The target is a YlxR family protein from the Terrabacteria group.

Target sequence: MTRKKHKPQRTCIVCRETQDKRALIRVVRTPEGRIIIDPTGKANGRGAYLCHQQSCWQKGLQKKLLANALKITPSAEDVVALQEYLDTKLAEV

Starting nanobody, numbered sequentially along the chain: QVQLVESGGGLVQAGGTLKLSCAASGSTSGIVSMAWYRQAPGKQRELVASITSSGRTFYADSVKGRFTISKDNAENTLYLRMNSLKPEDTAVYYCKALESSGYNFEYYWGQGTQVTVSS

Predicted complex (target, then binder):
Amino acid sequence: MTRKKHKPQRTCIVCRETQDKRALIRVVRTPEGRIIIDPTGKANGRGAYLCHQQSCWQKGLQKKLLANALKITPSAEDVVALQEYLDTKLAEV
Amino acid sequence: QVQLVESGGGLVQAGGTLKLSCAASGSTSGIVSMAWYRQAPGKQRELVASITSSGRTFYADSVKGRFTISKDNAENTLYLRMNSLKPEDTAVYYCKALESSGYNFEYYWGQGTQVTVSS
């Protein structure tokens, strides 16, 4: 396969499906220890990827999969902010 | 386990006001935020407003300036005061609570209360 030449691919931490990374939602742990949505893919830090399916968002935020992938326990404030973004920005897509 | 019970819905004329309540009971000490969502027939459930345990509020653009979310911590009751209601606000309104317990994040939903705004 020629993946390295044309399209970087990533795997959703919940459903384990592999897709073009531009088709996934990147969530990043910043160097300051915050967890944020990274729409551009350029934010510094450890990243994890989720499908645009609502079941993947909810399972990732409600279970320790996100914490394990980013190696930090999400704060309640960060989880609420992620949920607000997902429920207002991506629900339209 | 958390139980949520909404009340205060009903039929109101456009321009009117309603106040929704959501009583939380059970193991409420782990609740870190509460929110109101709404779902009109044939549409996706959408976030209306939320409030964190620290008091930070968020409002969807469609309701900003008209709706006010608040919480009575002593009564474990979430409120939504809805002013200047429009027919587009017609929906079932749901209360949601986010519980954080160590590594677990759990979401709880109420049964919903119908709001109908007539023109």
């Amino acid at each position: 396969m020629t993946r390295k030449k044309h399209k970087p691919q990533r795997t959703c931490i919940v459903c384990r499906e592999t897709q073009d990374k531009r088709a996934l939602i990147r969530v990043v742990r910043t160097p300051e220890g915050r967890i944020i949505i990274d729409p551009t893919g350029k934010a510094n830090g450890r990243g994890a990827y989720l499908c645009h399916q609502q079941s993947c968002w909810q399972k990732g935020l409600q279970k320790k999969l996100l914490a394990n992938a980013l190696k930090i326990t999400p704060s309640a404030e960060d989880v609420v902010a992620l949920q607000e973004y997902l429920d207002t920005k991506l629900a339209e897509v | 386990q958390v139980q949520l019970v909404e009340s205060g819905g009903g039929l109101v004329q456009a321009g009117g006001t309603l106040k929704l309540s959501c009583a939380a009971s059970g193991s409420t000490s782990g609740i870190v935020s509460m929110a109101w969502y709404r779902q009109a027939p044939g549409k996706q459930r959408e976030l209306v407003a939320s409030i964190t345990s620290s008091g930070r509020t968020f409002y969807a653009d469609s309701v900003k300036g008209r709706f006010t979310i608040s919480k009575d911590n002593a009564e474990n009751t979430l409120y939504l005061r809805m002013n200047s209601l429009k027919p587009e606000d017609t929906a079932v309104y749901y209360c949601k609570a986010l519980e954080s317990s160590g590594y677990n994040f759990e979401y709880y939903w109420g049964q919903g209360t119908q709001v109908t705004v007539s023109s």

All structures and binding effects described here were computed, and none was measured.

The first candidate changed the binder's Tyr107 to Leu, which greatly weakened the predicted association. In CDR3, the tyrosine had rested against the target's Gln62 and hydrogen-bonded to Gln83. Leucine has neither the ring nor the hydroxyl, which may be why no reliable bound structure emerged.

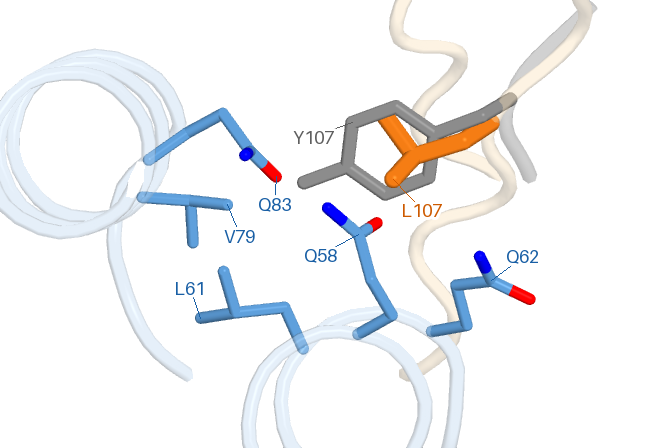
Tyr107 to Leu near the target's Gln62 and Gln83, with the old side chain gray, the new one orange and target residues blue. These views use one predicted model apiece and draw its polar contacts as dashes; the text follows the consensus of the predictions, so the two can differ.

With Phe58 to Met in CDR2 and Phe105 to Tyr in CDR3, predicted affinity slipped. Phe58 had covered the target's Glu84 and Thr88, but methionine reached only Glu84. Tyr105 stayed on the target's Val79 while trading Pro74 for Leu61 and Gln62. A new salt bridge from the binder's Lys96 to the target's Asp87 did not compensate, and either replacement could have caused the loss.

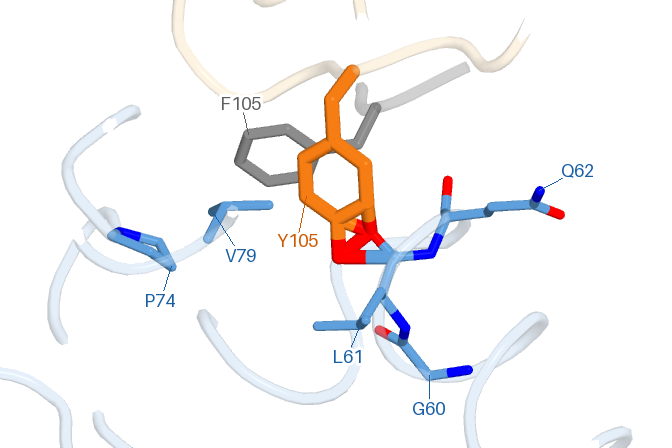
Phe105 to Tyr among the target's Leu61, Gln62, Pro74 and Val79.

One would expect the next candidate, Leu98 to Tyr, to bind far more weakly than the parent sequence, still the starting design. This CDR3 leucine had only grazed the target's Val79 and Val80, and with tyrosine the complex could not be modelled with confidence. Perhaps the light contact left too little room for a large ring.

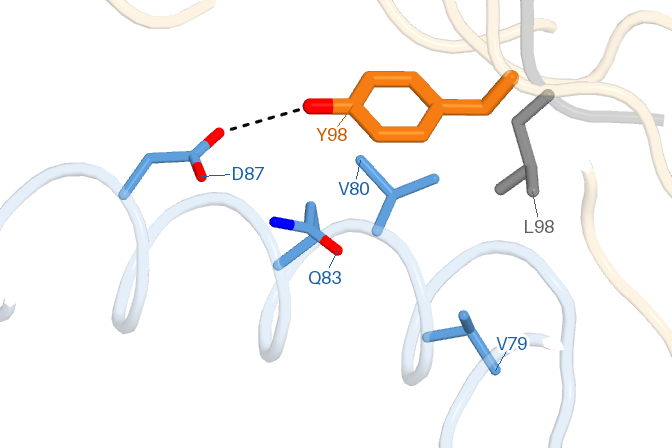
Leu98 to Tyr beside the target's Val79, Val80 and Gln83.

Pairing Ser33 to Ala in CDR1 with Tyr103 to Asp in CDR3 brought a predicted gain in affinity. Serine had hardly met the target's Val80, whereas alanine settled against it, a natural match of nonpolar groups. Tyr103 had lain against the target's Lys64 and Thr73. Asp103 instead made a backbone-to-backbone hydrogen bond with Lys64, and its negative charge plausibly suited this lysine-rich loop.

Elsewhere, the binder's Thr52 and Ser100 gained hydrogen bonds to the target's Glu77 and Lys63 respectively, while Tyr107 left Gln62. The credit could not be divided between the replacements, and both entered the parent sequence.

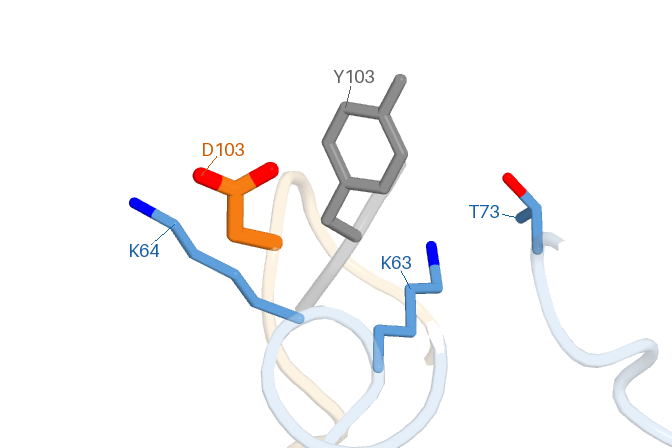
Tyr103 to Asp with the target's Lys63, Lys64 and Thr73.

Relative to that new parent sequence, Thr28 to Ile and Val32 to Lys, both in CDR1, strengthened the predicted association. Position 28 had no lasting contact with the target in either form, and Lys32 leaned on the target's Ala76 as valine had. The contacts did not explain the gain. Both replacements were carried forward.

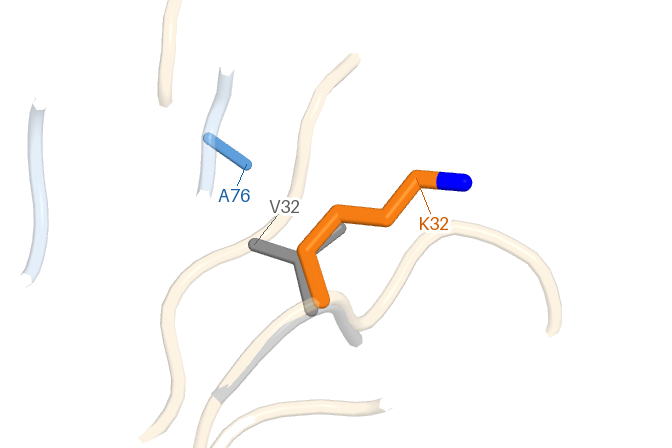
Val32 to Lys next to the target's Ala76.

Where Arg56 to Asn in CDR2 was combined with Asp103 to Ala, predicted affinity fell steeply. The arginine had formed salt bridges with the target's Glu77 and Glu84, but the shorter, neutral asparagine only brushed Glu77. Ala103 touched the target's Lys64 without the backbone hydrogen bond, and the binder's Ser100 and Gly102 lost their bonds to Lys63. Removing charges that complemented the target probably outweighed the contacts Tyr107 recovered with its Gln62 and Gln83.

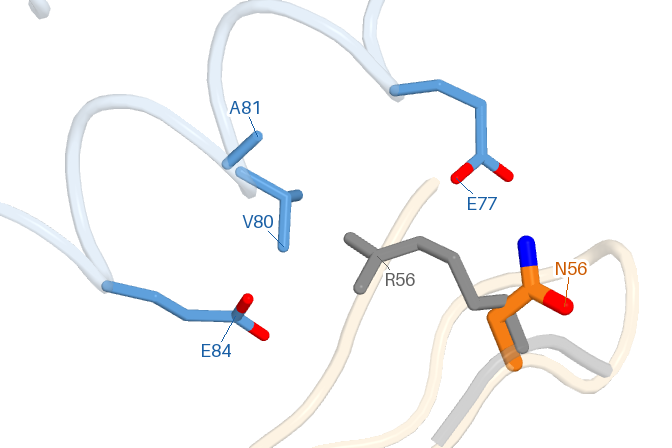
Arg56 to Asn facing the target's Glu77 and Glu84.

A candidate carrying Arg56 to Tyr and Phe58 to Pro would be expected to bind much more weakly than the parent sequence. It yielded no trustworthy arrangement on the target. Tyrosine cannot reproduce arginine's salt bridges to the target's Glu77 and Glu84, while proline removes the ring that covered Glu84 and Thr88 and may distort the binder's strand.

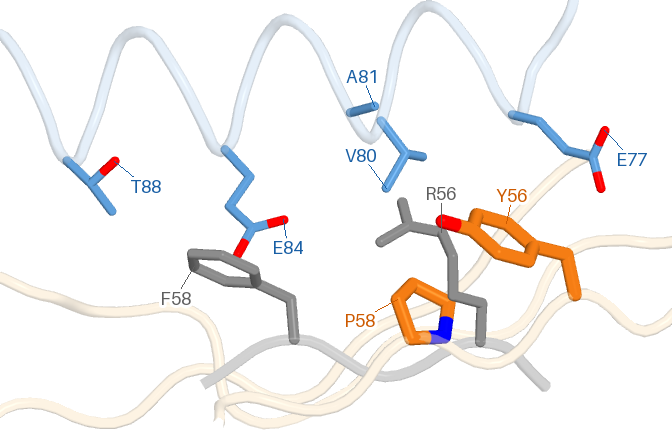
Arg56 to Tyr and Phe58 to Pro opposite the target's Glu77, Glu84 and Thr88.

Phe58 to Pro, this time with Ser100 to Asn in CDR3, gave a large predicted loss. The parent sequence's contacts from these positions, to the target's Glu84 and Thr88 and to its Lys63, gave way to an uncertain binding mode. Proline was the likelier culprit, being common to this candidate and the previous one, though it was not tested alone.

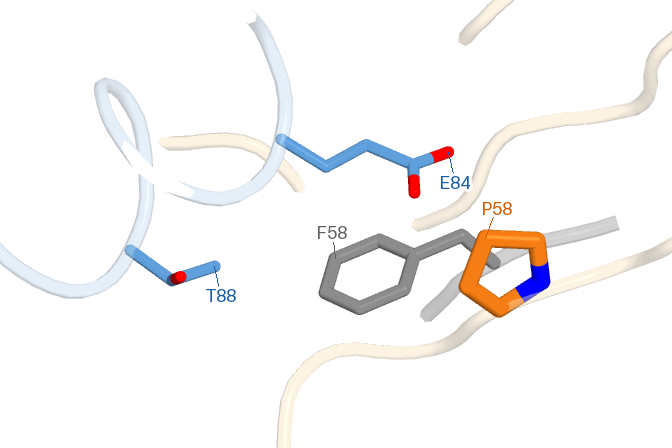
Phe58 to Pro by the target's Glu84 and Thr88.

Thr52 to Leu and Phe58 to Lys, both in CDR2, sharply weakened the predicted association. Leu52 still touched the target's Glu77 but lost threonine's hydrogen bond to it and the contact with Val80. Lys58 formed a salt bridge with the target's Glu84 but abandoned Thr88, and the binder's Ser50 lost its hydrogen bond to Glu84. New charge pairs, including the binder's Lys96 with the target's Asp87, apparently could not make up for the disturbed fit.

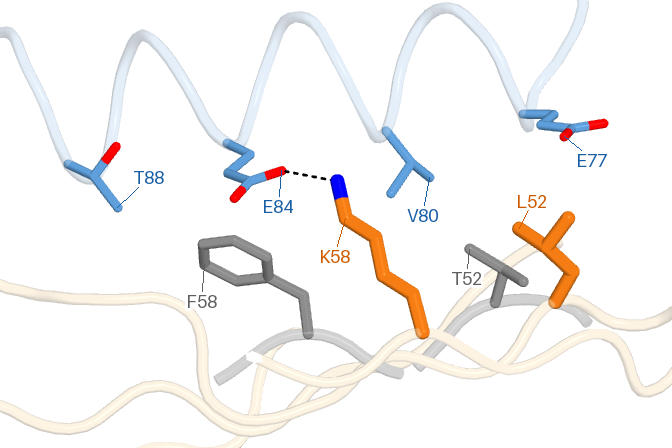
Thr52 to Leu and Phe58 to Lys along the target's Glu77, Val80, Glu84 and Thr88.

With Leu98 to Val and Ser100 to Asn, computed affinity dropped. Asparagine preserved serine's hydrogen bond to the target's Lys63, but the shorter valine lost leucine's light touch on Ala76, Val79 and Val80. Together with the earlier tyrosine result, this suggested that leucine was about the size position 98 needed, although a cost from Asn100 could not be excluded.

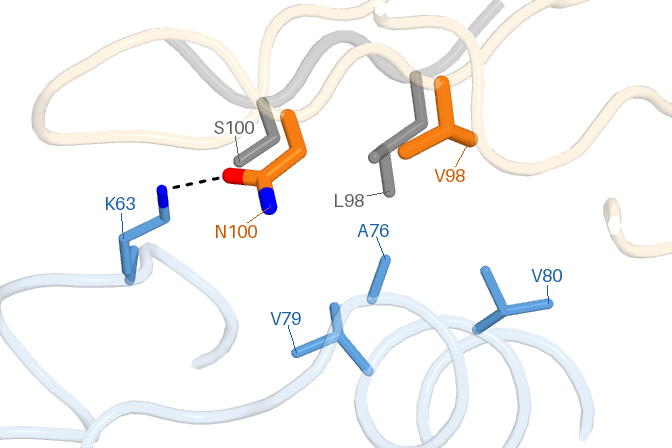
Leu98 to Val and Ser100 to Asn near the target's Lys63, Ala76, Val79 and Val80.

One would expect Ser100 to Gln, made alone, to bind far more tightly than the parent sequence. Serine had bonded to the target's Lys63, as had asparagine in the previous candidate. Glutamine instead hydrogen-bonded to the backbone of the target's Pro74, probably thanks to its longer reach.

The neighboring contacts shifted too. The binder's Asp103 exchanged its backbone bond with the target's Lys64 for a hydrogen bond to Thr73 and contact with Ala67, and Asn104 settled against the target's Lys63. The binder's Gly102 lost its bond to Lys63, and Ala33 came away from the target's Val80. The gain may therefore have reflected a better seating of CDR3 as a whole. Gln100 joined the parent sequence.

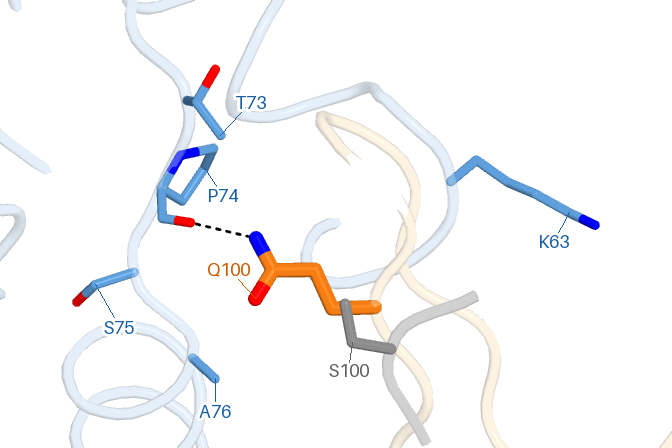
Ser100 to Gln with the target's Lys63, Thr73 and Pro74.

Phe58 to Ser together with Tyr107 to Arg produced a heavy predicted loss. The rings had rested on separate parts of the target, Phe58 on Glu84 and Thr88 and Tyr107 on Gln62, and without them no dependable complex was found. Neither a small serine nor a flexible, charged arginine seemed likely to supply the same broad surface.

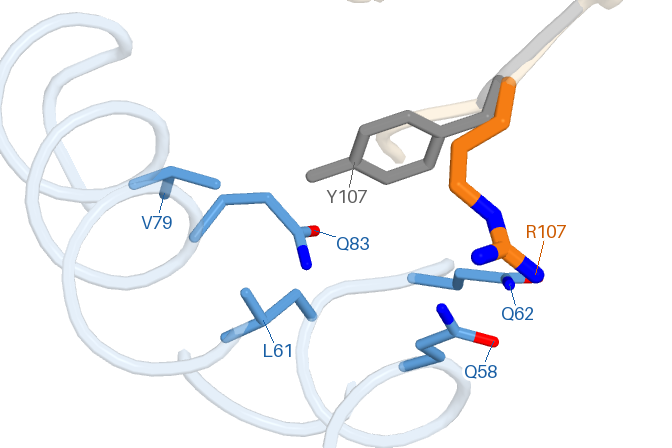
Tyr107 to Arg, laid onto the earlier design's pose, near the target's Gln62 and Gln83.

Relative to the parent sequence, Ser54 to Arg in CDR2 and Phe58 to Tyr weakened the predicted association. Arg54 lay against the target's Glu77 without serine's hydrogen bond, and formed no salt bridge despite its charge. Tyr58 kept phenylalanine's contacts with the target's Glu84 and Thr88. Whether the bulky arginine or the added hydroxyl was responsible remained unclear.

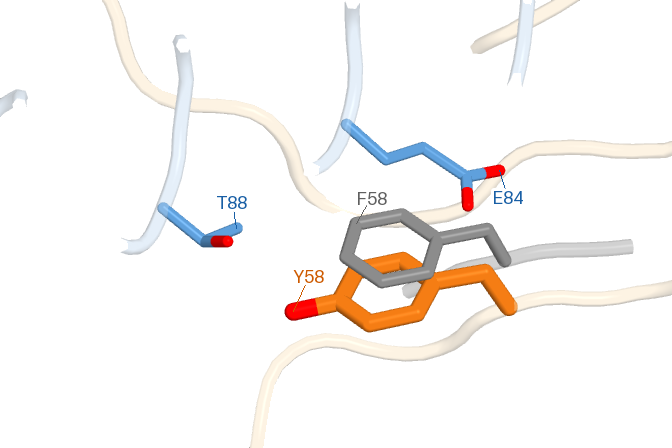
Phe58 to Tyr against the target's Glu84 and Thr88.

When Arg56 to Lys accompanied Asp103 to Gly, modelled affinity plunged. Lysine retained the positive charge yet lost the salt bridges to the target's Glu77 and Glu84, suggesting that spanning them took arginine's longer, forked side chain. Glycine only skimmed the target's Lys64 and Thr73, giving up aspartate's hydrogen bond to Thr73 and contact with Ala67. Both losses may have contributed.

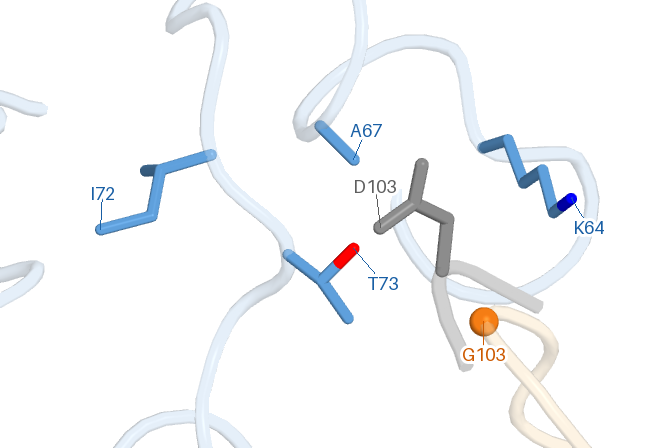
Asp103 to Gly beside the target's Lys64, Ala67 and Thr73.

The Thr52 to Val candidate would be expected to bind about as tightly as the parent sequence, which stayed unchanged. Valine, shaped like threonine but lacking its hydroxyl, remained on the target's Val80 and let go of Glu77. The binder's Ser54 also lost its bond to Glu77, while Gln100 gained one to the backbone of the target's Ala76. Compact packing on Val80, which leucine had lost, seemed more important here than the hydroxyl.

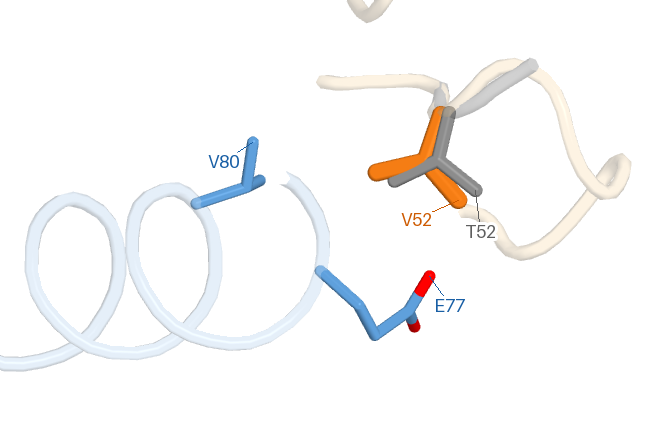
Thr52 to Val near the target's Glu77 and Val80.

Ser54 to Lys with Phe58 to Lys led to a large loss in predicted affinity. The lysines touched the target's Glu77 and Glu84 respectively, but neither made a salt bridge, and the contact with Thr88 disappeared. The binder's Gln100 also lost its bond to the target's Pro74, and Asp103 and Asn104 came off Ala67 and Lys63. The disturbance thus appeared to spread from CDR2 to CDR3.

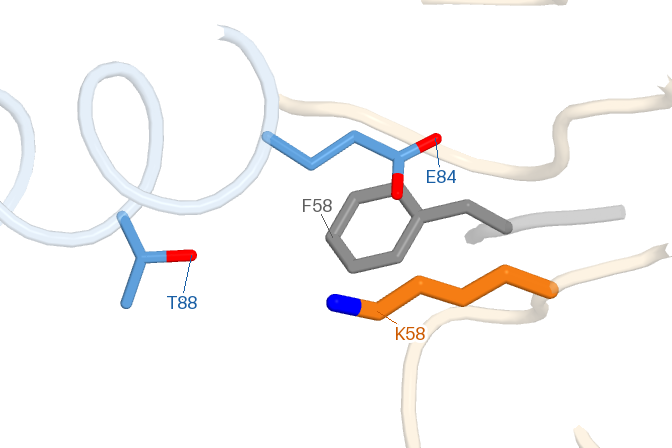
Phe58 to Lys opposite the target's Glu84 and Thr88.

Ser54 to Gln left the predicted association essentially unaltered and was not carried forward. Glutamine rested against the target's Glu77 in place of serine's hydrogen bond. That bond therefore looked dispensable, implying that the losses with Arg54 and Lys54 came from their charge or shape, or from the accompanying replacements at position 58.

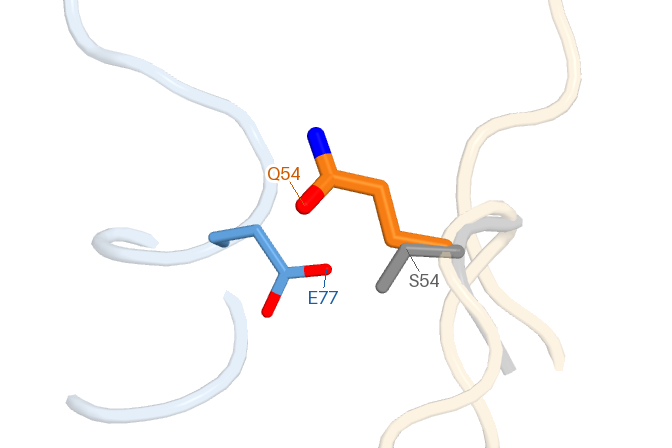
Ser54 to Gln next to the target's Glu77.

The best design overall was the Ser100 to Gln candidate, which also carried Thr28 to Ile, Val32 to Lys, Ser33 to Ala and Tyr103 to Asp. Its interface was modelled with confidence, and it was predicted to bind far better than the starting nanobody.

Final sequence: QVQLVESGGGLVQAGGTLKLSCAASGSISGIKAMAWYRQAPGKQRELVASITSSGRTFYADSVKGRFTISKDNAENTLYLRMNSLKPEDTAVYYCKALEQSGDNFEYYWGQGTQVTVSS

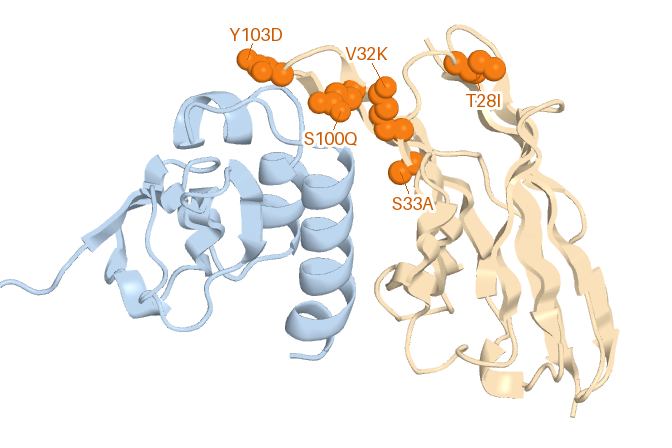
The whole final complex, with the target pale blue, the binder pale orange and side chains that differ from the start as orange spheres.

Against the target's acidic helix, the predictions favored Arg56 spanning Glu77 and Glu84, and Phe58 covering Glu84 and Thr88. Every candidate that replaced either fared worse, though always with another replacement present. The binder's Tyr37, Leu47 and Ser50 supported this patch by contacting the target's Glu84 and Asp87. A compact threonine or valine suited binder position 52, and a neutral serine or glutamine suited position 54.

Along the target's loops, the predictions favored Gln100 reaching the backbone of Pro74, the clearest gain from a lone replacement. They also favored Asp103 by the target's Lys64 and Thr73, Phe105 on Pro74, Ala76 and Val79, and Tyr107 on Gln62, with the binder's Glu106 pairing with Lys63. They argued against resizing the binder's Leu98, removing its rings at 58 and 107, or adding positive residues to CDR2 merely because the facing surface is acidic.